# Mutational analysis of a minibinder against a CPCC domain protein

The binder covers a surface of a bacterial cysteine-rich CPCC domain-containing protein where loops run between short strands and helices. This surface mixes aromatic and aliphatic side chains with charged groups and several glycines.

Target sequence: MNYACPCCGYLTFDEKPCGSFEICPVCYWEDDNIQNDNPTRKGGANGVCLNEAKKNFAKFGAIKVEFVKTVRKPLPEESSRSID

Starting minibinder, 94 residues: SEERRVFERLLELARRLLEKMRRIDPKVKSVMLFYEDENGNQYRLMLGEDGKYLFRPRKGPPLEASVMAFVLRGNEPVREYELRSLDELERIVQ

Here is the predicted structure of the unmutated complex.
Amino acid sequence: MNYACPCCGYLTFDEKPCGSFEICPVCYWEDDNIQNDNPTRKGGANGVCLNEAKKNFAKFGAIKVEFVKTVRKPLPEESSRSID
Amino acid sequence: SEERRVFERLLELARRLLEKMRRIDPKVKSVMLFYEDENGNQYRLMLGEDGKYLFRPRKGPPLEASVMAFVLRGNEPVREYELRSLDELERIVQ
Repeated sequence: MNYACPCCGYLTFDEKPCGSFEICPVCYWEDDNIQNDNPTRKGGANGVCLNEAKKNFAKFGAIKVEFVKTVRKPLPEESSRSID
Repeated sequence: SEERRVFERLLELARRLLEKMRRIDPKVKSVMLFYEDENGNQYRLMLGEDGKYLFRPRKGPPLEASVMAFVLRGNEPVREYELRSLDELERIVQ
């Protein structure tokens, strides 16, 4: 079952994002449980806080401009949850 | 391997830090370390009170400092260090 990225909301994580160190392929948010739970905290894995990362994703599609060409569009299954 | 050597050093420093900080504040349950070497290779390690750990090489933005250390109550950092080297962290935990 896929889980939503704390930053972009697409279902890009294979496990609940509570400090797995995985990086979302759509927005490039690294699963840092400190930053996930403290959305104004800038220091940590990502170099920007969660609130800023969300704004950046909305503006240009990644947590920081340097990752715009690294990230990819979400897959269809990442946009909604399916249960077989 | 170099990754193994980094892992062992980070784990040892994390154990010392957690032990020291728990003597001061028993509500501290974990520490998190970030390390970036001179070649830009980055590593993250988290250690909990039960001795369980997670260690990974990482890709991401450049770190704010060569070593970042967080002392945690739950997911709340109660102490933070931004250091120039692992040797500076070792001096803190001695």

All structures and binding outcomes here are computed predictions, with no experimental measurements behind them. Each mutant is made from, and compared with, the best design so far, called the reference. Mutations are always in the binder.

## 1. R56Y, R58Y and P61W

Tyrosines replace Arg56 and Arg58 in binder strand 3, and tryptophan replaces the loop residue Pro61. The starting design has no reliable bound position, so the original contacts are unknown. The predicted effect on target engagement is a reduction. The mutant cannot be placed reliably either, leaving the result unexplained, and the starting design remains the reference.

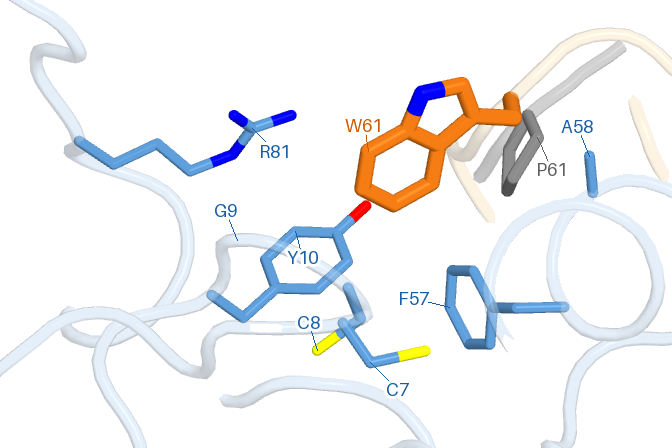
P61W near target Cys7, Tyr10 and Phe57, with the old binder laid onto the new pose; close-ups show the old side chain in gray, the new one in orange and target residues in blue. These views use one predicted model apiece and draw its polar contacts as dashes; the text goes by what most predictions agree on, which may be fewer bonds.

## 2. F34V

F34V exchanges an aromatic ring in strand 1, with no assignable partner, for a small branched side chain. With this mutation, the binder is expected to bind less strongly. Its placement stays uncertain, so no particular contact accounts for the decline, and Phe34 is retained.

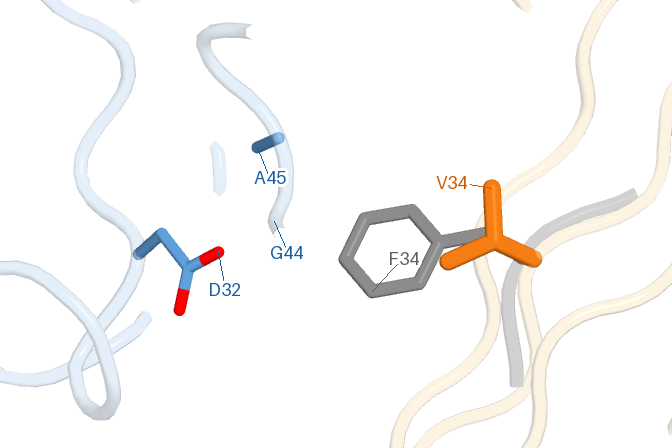
F34V with target Asp32, Gly44 and Ala45.

## 3. P77L

Leucine replaces Pro77 in strand 5, lifting a backbone constraint at a position whose contacts are undefined. Predicted binding by this mutant trails that of the reference. No dependable complex emerges to suggest why, and the mutation is dropped.

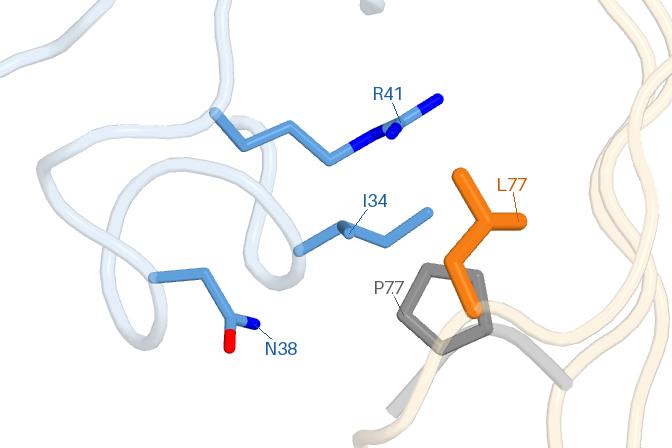
P77L with target Ile34, Asn38 and Arg41.

## 4. R44M

R44M removes a positive charge from strand 2 while keeping a long side chain; the arginine has no established partner in the reference. Once it is made, the binder is predicted to grip the target more loosely. Neither model is certain enough to supply a reason, and Arg44 stays.

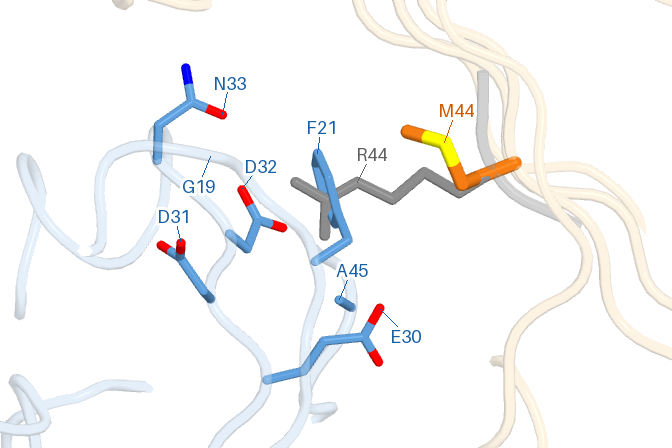
R44M with target Phe21, Glu30, Asp32 and Ala45.

## 5. N75S

N75S shortens a polar loop residue, also without defined contacts, from an amide to a hydroxyl side chain. With serine in the sequence, predicted affinity is much higher, and this mutant becomes the reference.

The binder now takes a well-defined position. Ser75 lies against target Asn33 and Asp37, hydrogen-bonds to Asp37 and uses its backbone to bond with target Asn38. A short hydroxyl side chain probably lets the loop approach this helical patch closely while satisfying the carboxylate.

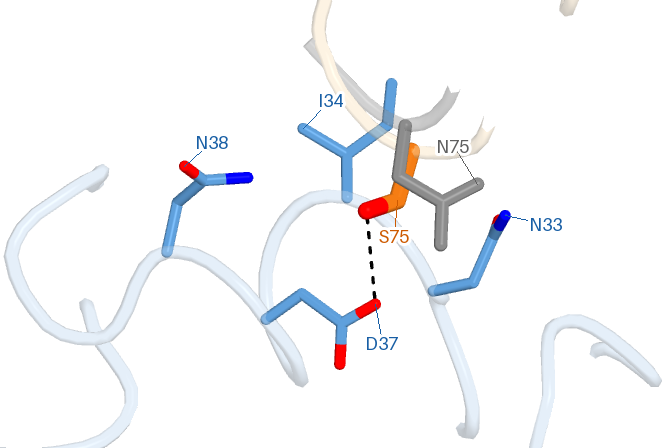
N75S with target Asn33, Ile34, Asp37 and Asn38.

## 6. L45Y, P77I and E80D

This mutant combines L45Y in strand 2 with P77I and E80D in strand 5. In the reference, Leu45 grazes target Phe21, Pro77 rests on target Ile34, and Glu80 forms a salt bridge with target Arg41. Modelled target engagement is sharply reduced, and none of the mutations is kept.

The complex is no longer well defined. Aspartate may be too short for the salt bridge, or either of the other substitutions may disturb the sheet, but their effects cannot be separated.

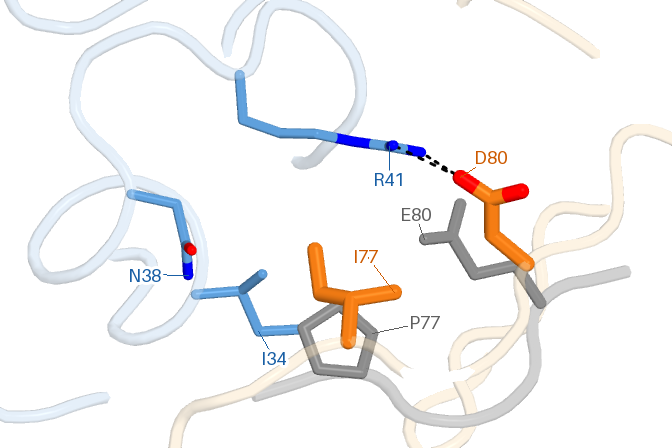
P77I and E80D with target Ile34, Asn38 and Arg41.

## 7. F34T

F34T puts a small polar residue in strand 1, where the phenylalanine covers target Gly44 and Ala45. So altered, the binder is expected to bind far less strongly, and Phe34 is retained. The mutant has no reliable docking position. Threonine probably cannot replace the broad ring against this loop, a reading consistent with the earlier decline for valine.

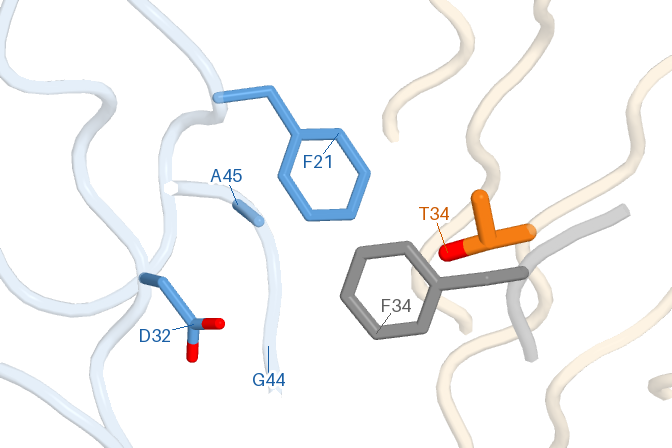
F34T with target Phe21, Asp32, Gly44 and Ala45.

## 8. L45Y, R58K and P61N

Here L45Y accompanies R58K and P61N. Leu45 makes only marginal contact with target Phe21. Arg58 bonds to the backbone of that residue, touches target Ile23 and pairs with target Glu30, while Pro61 meets target Glu66 and Phe67. Predicted binding falls far behind that of the reference, which stands.

Tyr45 has no persistent contact. Lys58 keeps the polar interactions but loses Ile23, and Asn61 lies against target Tyr28, Asn46 and Phe67, hydrogen-bonding to Asn46. Binder Met32 leaves target Asp32, Leu54 leaves target Ser20 and Phe21, and binder Phe34 and Phe55 gain contact with Phe21. The rearranged interface may fit less well. L45Y is shared with mutant 6, but neither mutant isolates it.

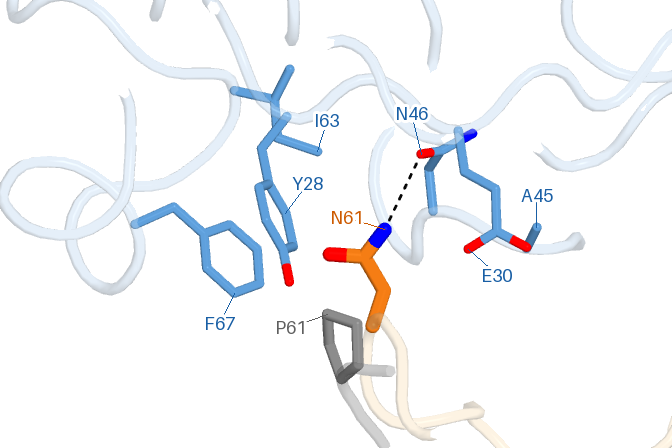
P61N near target Tyr28, Asn46 and Phe67, with the old binder laid onto the new pose.

## 9. M46K, M68E and F70Y

M46K in strand 2, with M68E and F70Y in strand 4, adds polar groups to the sheet. The original side chains contact target Phe21, Gly44 and Ile34, respectively. With these mutations, the binder is predicted to grip more tightly, and all three join N75S in the reference.

Lys46 still lies against Phe21 and now hydrogen-bonds to target Asn33 and the backbone of target Cys18 and Gly19. Glu68 and Tyr70 both bond to the Gly44 backbone, with Tyr70 remaining on Ile34. Nearby packing shifts too: binder Phe34 gains target Phe21, while Met32 loses target Asp32. Adding hydrogen bonds while preserving most packing plausibly explains the gain, although no single mutation can be credited.

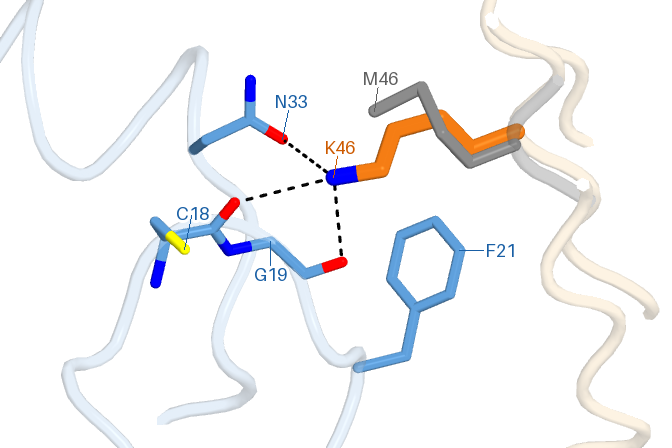
M46K with target Cys18, Gly19, Phe21 and Asn33.

## 10. L63R

L63R places a longer, charged side chain in a loop where leucine only brushes target Gly44. Computed affinity is higher once arginine is present, and the mutation is carried forward. Arg63 hydrogen-bonds to the Gly44 backbone. Glycine leaves its peptide groups accessible, and reaching them apparently outweighs the packing lost between binder Arg44 and target Glu30 and Ala45, and between binder Pro61 and target Asn46.

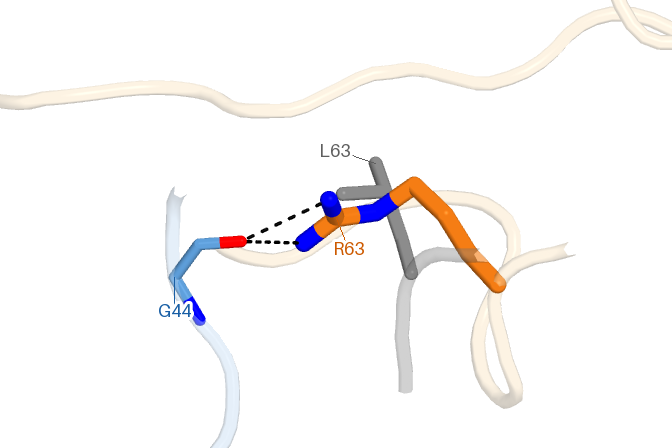
L63R with target Gly44.

## 11. R44G

R44G deletes a strand 2 side chain that lies against target Phe21, forms a salt bridge with target Glu30 and bonds to the backbone of target Ala45. The predicted effect is a large reduction in engagement, so the reference is unchanged.

Glycine makes no lasting contact. Binder Arg58 shifts toward Ala45, giving up target Ile23 and its bond to the Phe21 backbone. The cost probably reflects both the missing arginine and its displaced neighbour.

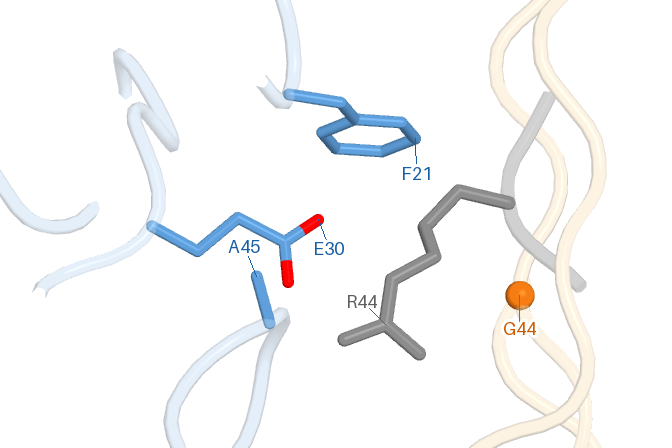
R44G with target Phe21, Glu30 and Ala45.

## 12. S75G

S75G removes the side chain of the loop serine that engages target Asn33, Asp37 and Asn38. This binder is expected to bind less strongly, and Ser75 is kept. Glycine holds none of those contacts steadily, even the backbone hydrogen bond. With both asparagine and glycine faring worse than serine, the site appears to favor a side chain that is small yet able to hydrogen-bond.

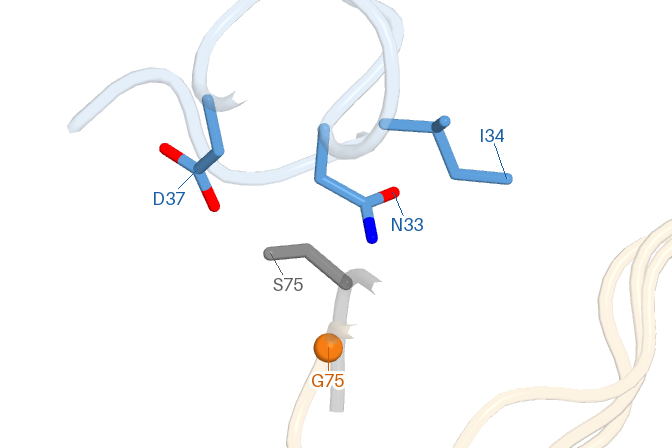
S75G with target Asn33, Ile34 and Asp37.

## 13. R44M

R44M is now made in a reference where the arginine has defined contacts with target Phe21, Glu30 and Ala45. Modelled binding trails the reference by a wide margin, and the mutation is discarded. The binder no longer settles into a reliable position. Methionine offers length but can form neither the salt bridge nor the same backbone hydrogen bond, suggesting that nonpolar bulk is insufficient here.

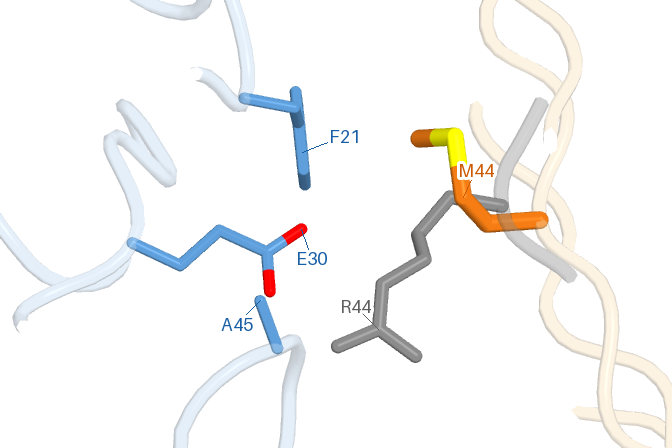
R44M with target Phe21, Glu30 and Ala45.

## 14. L72M

L72M swaps a branched side chain in strand 4, seated on target Ile34, for an unbranched one. After this mutation, the predicted grip is much looser, and Leu72 remains. Methionine still touches Ile34, and binder Arg44 even gains packing against target Glu30, so the contacts do not explain the loss. The greater flexibility of methionine is one possible cost.

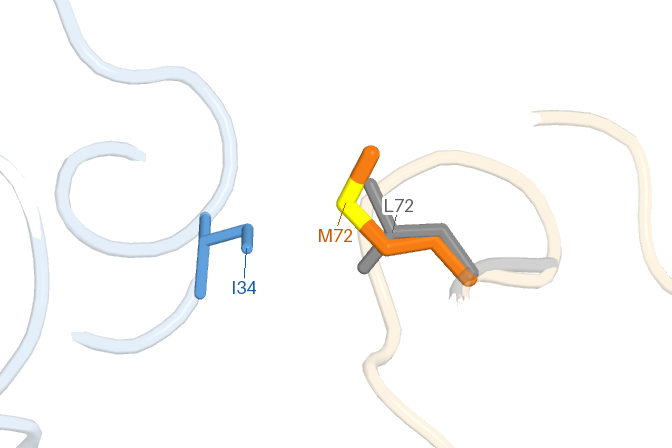
L72M with target Ile34.

## 15. R56W

R56W introduces an indole ring in strand 3, where arginine flanks target Phe21 and forms a salt bridge with target Glu22. With tryptophan in place, computed affinity is lower, and the reference stands. Trp56 keeps the Phe21 contact and bonds to the backbone of target Ser20, but this apparently does not compensate for the lost charge pair.

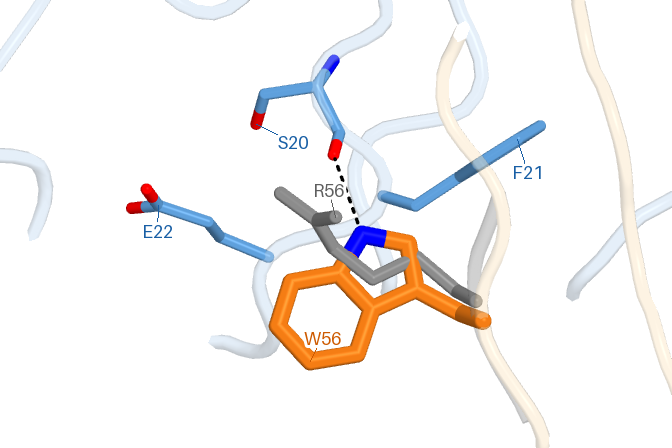
R56W with target Ser20, Phe21 and Glu22.

## 16. R44N

R44N substitutes a short, neutral amide for the arginine spanning target Phe21, Glu30 and Ala45. Predicted engagement is reduced relative to the reference, and Arg44 is retained.

Asn44 touches Phe21 and hydrogen-bonds to Glu30, without the salt bridge or the Ala45 bond. Binder Arg58 again moves toward Ala45, and Lys46 loses its bond to target Gly19. Keeping a polar link to Glu30 may explain why asparagine costs less than glycine or methionine in this reference.

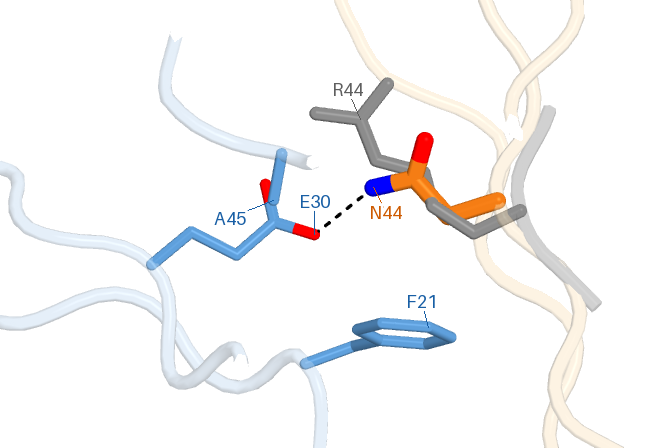
R44N with target Phe21, Glu30 and Ala45.

## 17. R58H

R58H shortens the strand 3 residue that bonds to the target Phe21 backbone, lies against target Ile23 and Glu30, and forms a salt bridge with the latter. The mutant is expected to bind less strongly and is not adopted. His58 keeps Ile23 and hydrogen-bonds to Glu30, but the salt bridge and backbone bond disappear. Histidine probably lacks the necessary reach and charge.

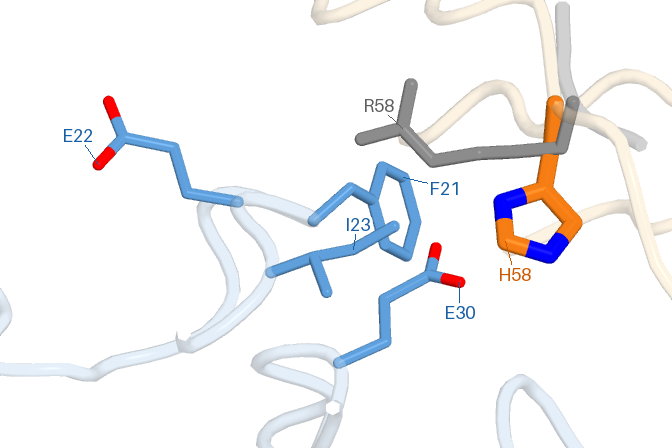
R58H with target Phe21, Glu22, Ile23 and Glu30.

## The resulting design and the target's preferences

The best design overall is mutant 10, which carries M46K, L63R, M68E, F70Y and N75S. It is predicted to bind far better than the starting design, through a well-defined interface.

Final sequence: SEERRVFERLLELARRLLEKMRRIDPKVKSVMLFYEDENGNQYRLKLGEDGKYLFRPRKGPPREASVEAYVLRGSEPVREYELRSLDELERIVQ

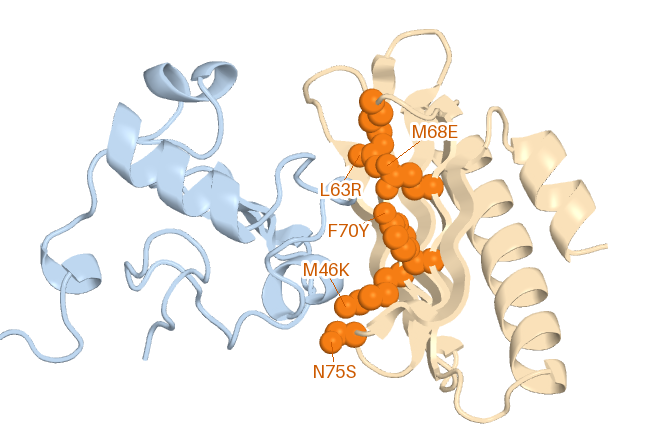
The whole final complex, with the target in pale blue, the binder in pale orange and side chains that differ from the start as orange spheres.

The predictions favor a sheet that surrounds target Phe21 with nonpolar surface while satisfying the polar groups nearby. Binder Met32, Phe34 and Leu54 contact this residue, as do Arg44, Lys46 and Arg56. Long, positive side chains are preferred at binder positions 44 and 58, opposite target Glu30, and at 56, opposite target Glu22. Lys46 adds hydrogen bonds, although its benefit is seen only together with Glu68 and Tyr70.

Around target Ile34, the models favor close packing by binder Met32, Tyr70, Leu72 and Pro77. Beside that patch, a small hydroxyl side chain at binder position 75 engages target Asp37 and gives the largest predicted gain, while binder Glu80 pairs with target Arg41. The target's Gly44 loop suits an aromatic ring at binder position 34 and side chains that reach its backbone, such as Arg63 and Glu68.

The predictions argue against replacing binder Arg44, Arg56 or Arg58 with neutral residues, shrinking Phe34, or stripping Ser75 to glycine. They also discourage methionine in place of Leu72, where similar size and hydrophobicity are not enough to preserve predicted binding.